# Binder variants against an AraC-type arabinose-binding/dimerisation domain-containing protein

The target was an AraC-type arabinose-binding/dimerisation domain-containing protein from Gammaproteobacteria.

Target sequence: MSLFQNKSDYFLKGEDQLDVFHLGPHGCDVMFSRYEADTAVNTAINAVNCKCLVVQGTLSLTIDQHRTHYQTGDWFEIPRHTEYDLHYNSDCSIIEFWFDPPR

Starting minibinder: SYIEHQEIPAYLFKENPSLWEALEAVWRATGSDRAKRRALRRFLRELERVLREEGLPVPRMSRYRV

This is the structural model for those sequences.
Amino acid sequence: MSLFQNKSDYFLKGEDQLDVFHLGPHGCDVMFSRYEADTAVNTAINAVNCKCLVVQGTLSLTIDQHRTHYQTGDWFEIPRHTEYDLHYNSDCSIIEFWFDPPR
Amino acid sequence: SYIEHQEIPAYLFKENPSLWEALEAVWRATGSDRAKRRALRRFLRELERVLREEGLPVPRMSRYRV
């Protein structure tokens, strides 16, 4: 059982706690980002966590050789210090929440 | 390829409960794609309203709400 599947399923299924978005004033930067279809981000690693909402479009995320597809209305996350690839299958609009790990 | 980023100041979510509530509604939207799109549209309208009230740029996106 992978760490990402468990954490993602747990947050999506059950908790109404707003702190799962890490939107406190101390650690969250919010970006509205637009990507052209077929944009690719290859072999990237972030210093901070990212949680994203797909506002419009379709894309795939690959972590540890596991590819997952996301579409409008889906959430995904990329833990800090994790190697990943992204491929935007369509033009995409994404709201990105960038935050430090909880203490 | 084309990538564009625009910061949305995070304090706006804290200072505008309606914006946070609309985002929570997106998080809680279940079932059909229709329900998800409805919640997203409401959130984006509220975000636009808050940004305009603050005198901040509204992100470029489709005029899907019309």

None of these binders was made or assayed; all structures and binding effects were predicted.

## Step 1: F13I

F13I ranked far worse than its parent, the starting design. F13, in the binder's first helix, had rested against target V30 and F97, whereas the variant could not be placed with confidence. The smaller, β-branched isoleucine probably could not fill the ring's space on this hydrophobic patch.

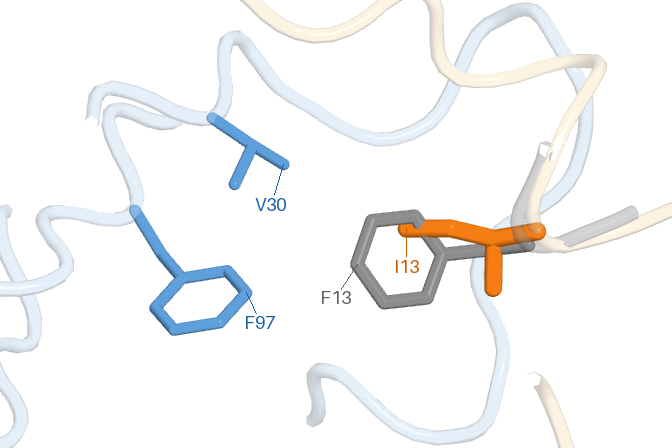
F13I beside target V30 and F97, with the old side chain in gray, the new one in orange and target residues in blue. Here and below, any dashes link polar atoms that lie close in one sampled model; the discussion ignores those that don't recur across predictions.

## Step 2: R60E

R60E was inferior to the parent by the score. Despite their like charges, binder loop residue R60 had lain against target R34 and hydrogen-bonded to it through the backbone. Glutamate offered a complementary charge but made no lasting target contact, and binder M61 lost target F32. These losses apparently outweighed new contacts from binder W20, E24 and W27 to target G24, F21 and V20, respectively.

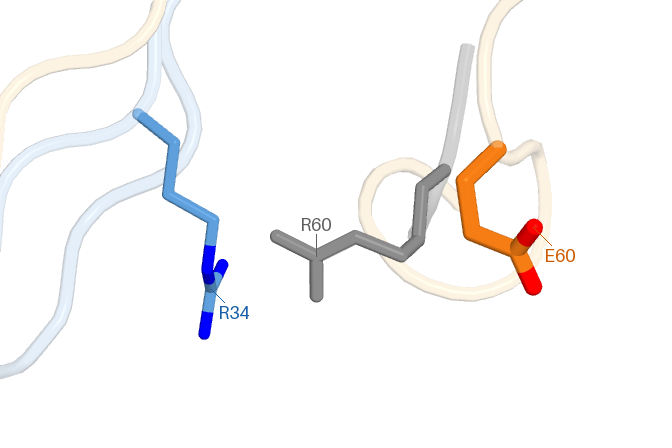
R60E with target R34.

## Step 3: Q6M

With Q6M, the design ranked worse. Position 6 of the binder's strand kept its backbone hydrogen bond with target F32, and methionine added packing against that residue, while binder Y64 reached target Q56. The added contacts did not explain the decline.

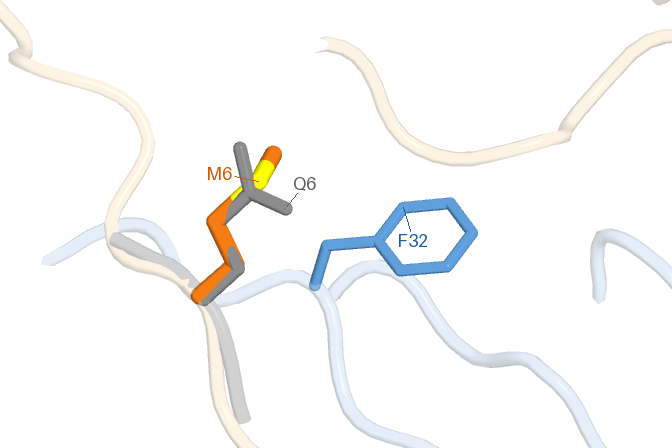
Q6M beside target F32, with the parent superimposed on the variant's pose.

## Step 4: Y2L

Y2L ranked worse than the parent. In the binder's N-terminal loop, Y2 had contacted target E36 and held it through backbone hydrogen bonds. Leucine lay against target Y35 instead, and the pose shifted: binder I3 engaged target R34 and E36, and binder H5 lost its packing with target S33. Tyrosine may therefore have helped align the adjoining strand.

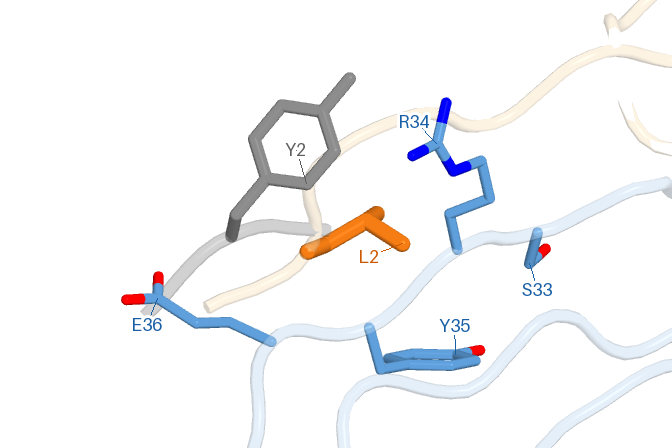
Y2L with target S33, R34, Y35 and E36.

## Step 5: Q6I

By the score, Q6I was inferior. Binder Q6 had paired with the backbone of target F32, but no reliable binding mode emerged with isoleucine. Together with Q6M, this suggested that a polar side chain suited the position better than a hydrophobic one, even one that generally favors strands.

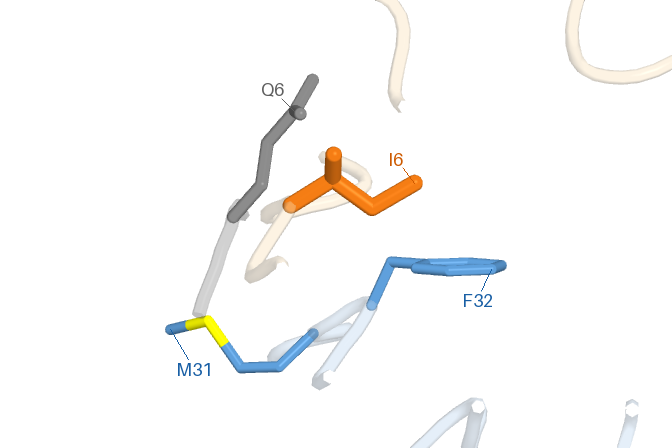
Q6I near target M31 and F32, with the variant superimposed on the parent's pose.

## Step 6: H5I

The H5I variant ranked far worse. From the binder's strand, H5 had hydrogen-bonded to target S33 and nestled against both S33 and Y35. Isoleucine left the binder's placement uncertain, plausibly because it supplied neither a flat ring nor a side-chain hydrogen bond.

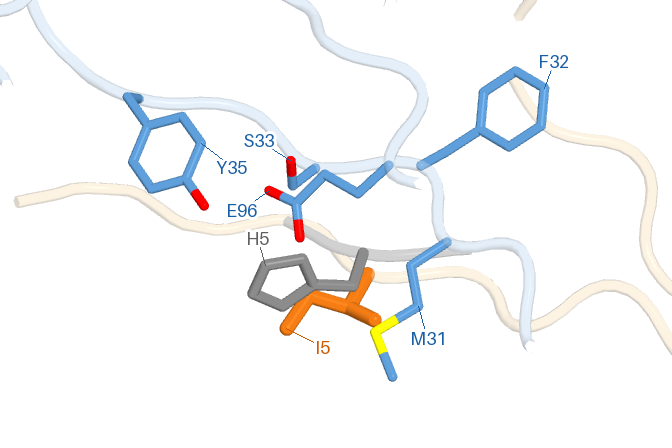
H5I among target M31, F32, S33, Y35 and E96.

## Step 7: I8R

I8R was far inferior by the score. Just beyond the binder's strand, I8 had paired with the backbone of target V30 and packed against V30 and F32. The variant had no dependable pose, consistent with the cost of putting a long, charged side chain on a nonpolar surface.

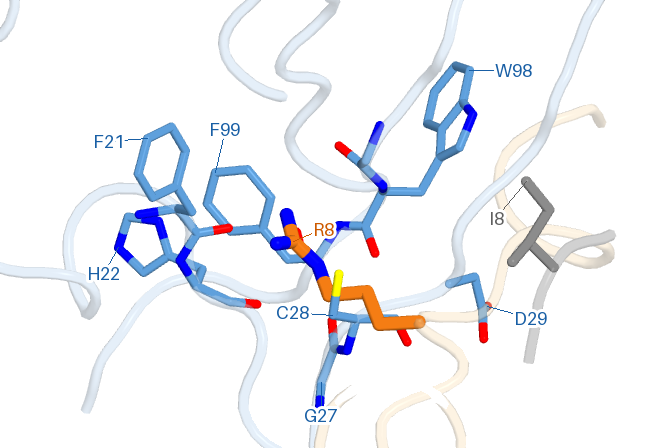
I8R superimposed on the parent's pose, with target residues including F21, C28, D29 and F97.

## Step 8: H5Y

The change H5Y ranked far worse than the parent. No confident arrangement replaced the contacts of binder H5 with target S33 and Y35. Taken with H5I, this implied that a ring alone was insufficient, and that histidine's compact size and hydrogen-bonding geometry mattered.

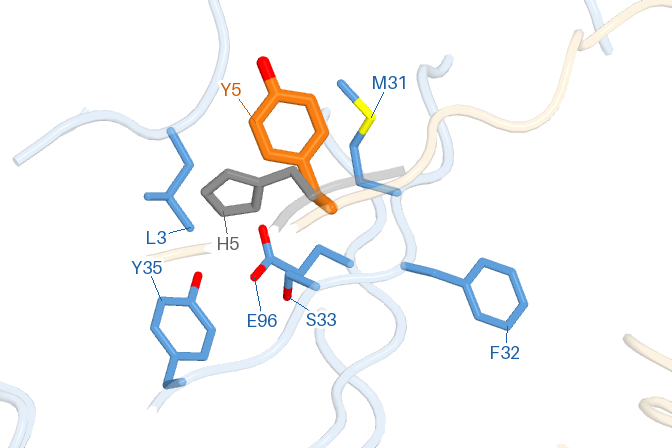
H5Y with target residues including S33, Y35 and E96.

## Step 9: L40M

L40M proved inferior by the score. L40, in the binder's third helix, had sat on target strand residues L53 and V55. Methionine preserved hydrophobicity, yet the modelled complex became uncertain. Branched leucine may have fitted this surface better than a flexible, linear chain.

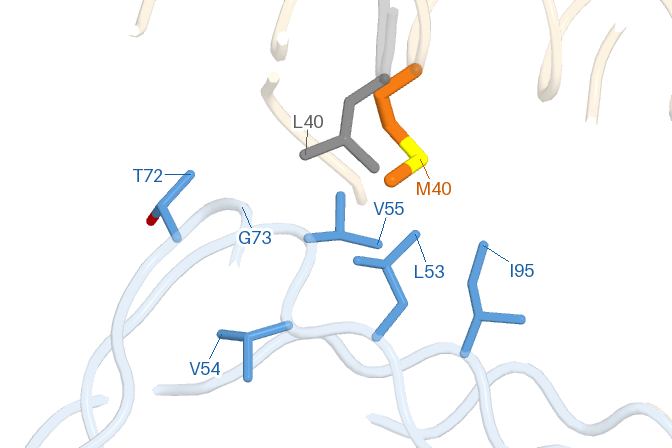
L40M with target residues including L53, V55 and I95.

## Step 10: P59M

With P59M, the binder ranked far worse. P59, in its C-terminal loop, had leaned on target F32, and the variant could not be positioned reliably. Proline probably both complemented the aromatic ring and restrained the loop, a combination methionine could not offer.

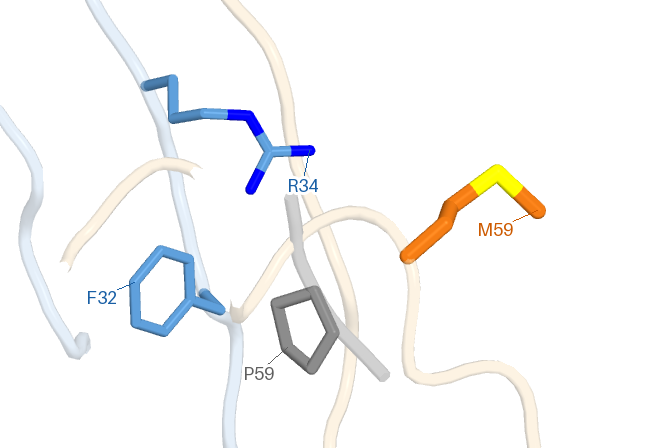
P59M near target F32 and R34, with the variant overlaid on the parent's pose.

## Step 11: Y64R

Y64R ranked better and became the new parent. Neither tyrosine nor arginine at this binder loop position made a persistent target contact, so the contacts did not account for the gain.

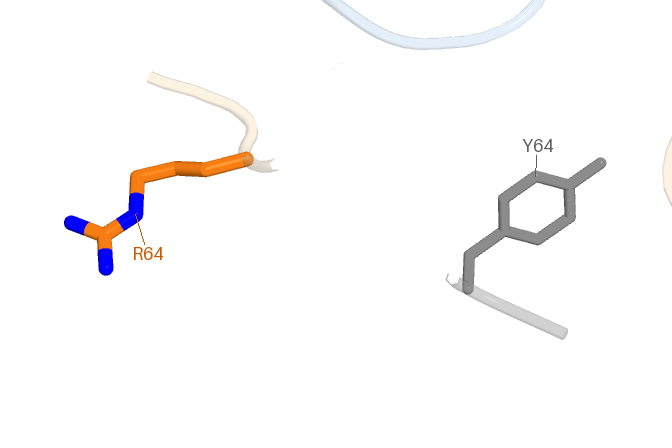
Y64R, with the parent overlaid on the variant's pose and no target residue near enough to draw.

## Step 12: L23E

Against the parent carrying Y64R, L23E ranked worse. Binder L23, in the second helix, had touched target F21, W75 and F97, of which glutamate retained only F97. The pose shifted and binder W20 lost target F21, although binder H5 and W27 gained packing with target Y35 and F97, respectively. A carboxylate was probably poorly accommodated among these aromatic rings.

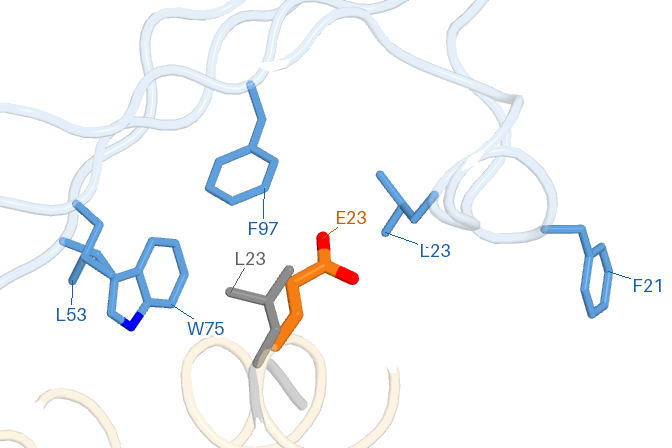
Binder change L23E among target F21, L23, L53, W75 and F97.

## Step 13: V26I

The V26I variant was inferior by the score. In the binder's second helix, V26 had bridged target L53 and W75, whereas isoleucine contacted only L53. The extra carbon seemed to disturb a close fit.

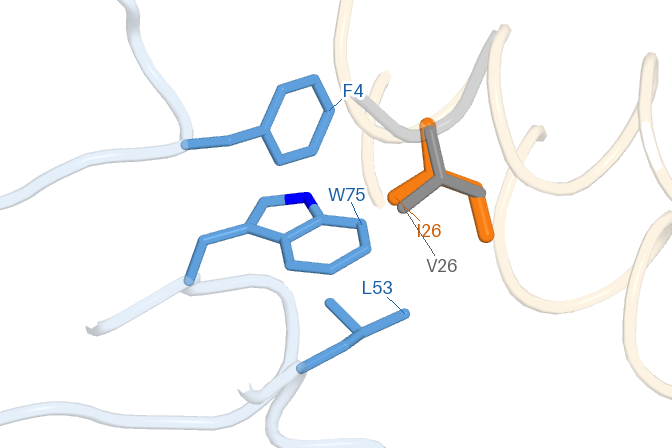
V26I with target F4, L53 and W75.

## Step 14: D33Q

D33Q was superior by the score and was carried forward with Y64R. D33, in the binder's third helix, had only grazed target Q71, whereas glutamine hydrogen-bonded to the backbone of target T72. Elsewhere, binder W27 gained target Q17 and binder K14 lost target P25. The longer reach and donor amide likely helped, as may the removal of a negative charge near target D74.

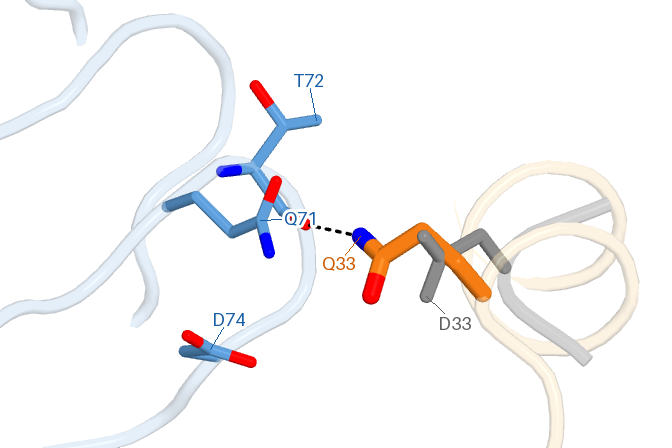
D33Q beside target Q71, T72 and D74.

## Step 15: Q6Y

Q6Y ranked worse than the D33Q/Y64R parent. Like methionine, tyrosine kept the backbone pairing with target F32 and added packing against it; binder K14 also gained target H26. The contacts again left the decline unexplained, although all three replacements pointed to a preference for glutamine's polar amide.

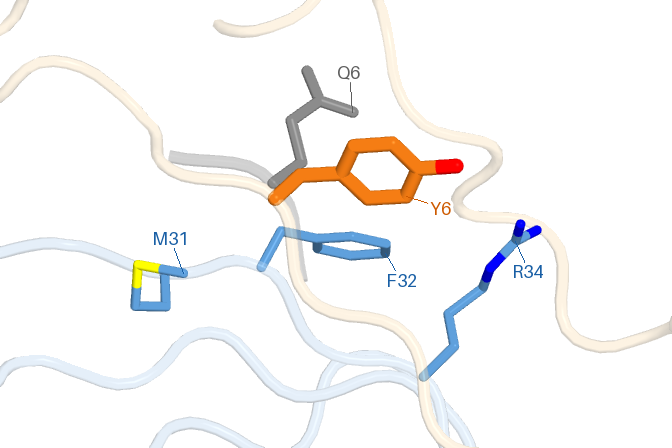
Q6Y with target M31, F32 and R34.

## Step 16: I8F

By the score, I8F was far inferior. Phenylalanine preserved the backbone hydrogen bond with target V30 and the packing with V30 and F32, but binder Q33 lost its bond to target T72. That loss hardly explained so large a drop. Since arginine had also fared badly, the site may have had little room for a side chain larger than isoleucine.

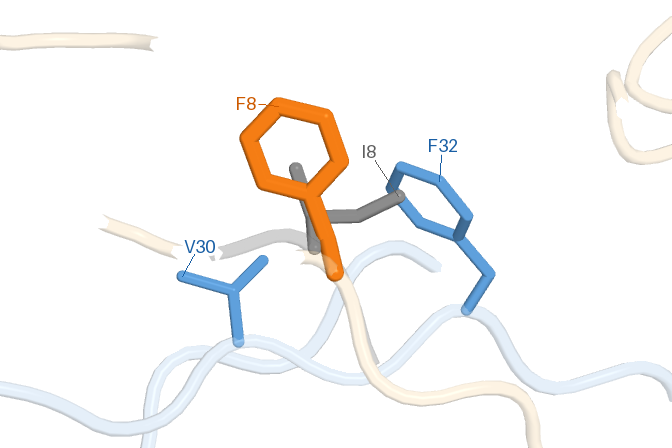
I8F beside target V30 and F32.

## Step 17: K14Y

The K14Y variant ranked better and replaced the parent. In the binder's first helix, K14 had contacted target L23 and hydrogen-bonded to its backbone. Tyrosine instead lay against target G24 and P25. Binder A10 also gained P25, while binder L23 lost target F21. An aromatic face can fit closely over glycine and proline, which plausibly outweighed the lost hydrogen bond.

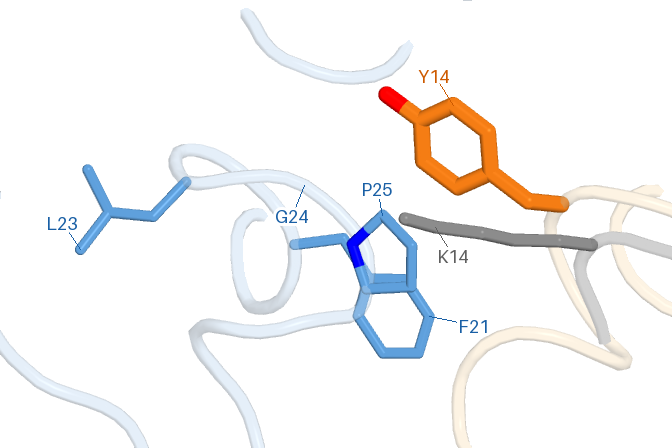
K14Y with target F21, L23, G24 and P25.

## Step 18: E4Y

E4Y ranked about level with the K14Y/D33Q/Y64R parent and was not retained. At this binder strand position, tyrosine kept the backbone pairing and packing with target R34 but gave up glutamate's salt bridge to it. Binder A10 gained target F21. Either the salt bridge contributed little or the altered packing compensated for it.

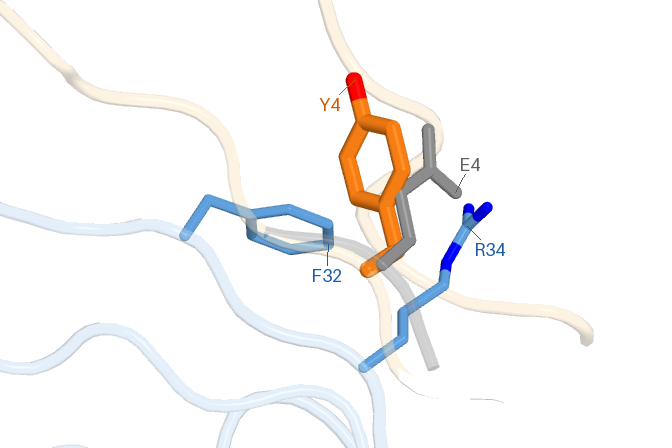
E4Y beside target F32 and R34.

## Final design: K14Y/D33Q/Y64R

The best design carried K14Y/D33Q/Y64R. It ranked far better than the start, and its interface was predicted with confidence.

Final sequence: SYIEHQEIPAYLFYENPSLWEALEAVWRATGSQRAKRRALRRFLRELERVLREEGLPVPRMSRRRV

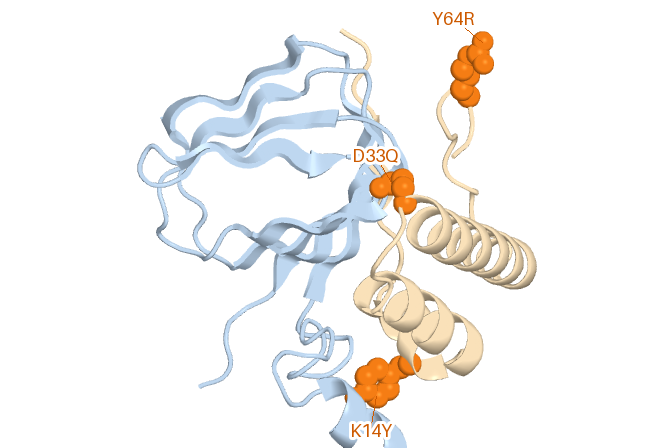
The whole final complex, with the target in pale blue, the binder in pale orange and the side chains of K14Y/D33Q/Y64R as orange spheres.

## What the predictions favored

The predictions favored a binder strand paired with the target's backbone at V30, F32 and R34. Along this binder segment, they preferred tyrosine at 2, a compact hydrogen-bonding histidine at 5, polar glutamine at 6 and isoleucine at 8. Position 4 accepted either glutamate or tyrosine.

Closely fitted hydrophobic side chains carried much of the remaining interface: binder F13 on target V30, binder L23 and V26 around target W75, binder L40 on target L53 and V55, and binder P59 on target F32. Binder W20 and W27 added packing and binder K36 formed a salt bridge with target D74, although these three were not varied. At the margins, the favored binder residues were an aromatic at 14 over target G24 and P25, a neutral amide at 33 reaching target T72, and arginine at 64, for no evident structural reason.

The predictions disfavored charge at binder positions 8 and 23, extra bulk at 8 and 26, loss of the rings at 13 and 59, and replacement of H5. Added hydrophobic packing at 6 and charge reversal at 60 also ranked worse, so neither extra contact nor nominal charge complementarity guaranteed better predicted binding.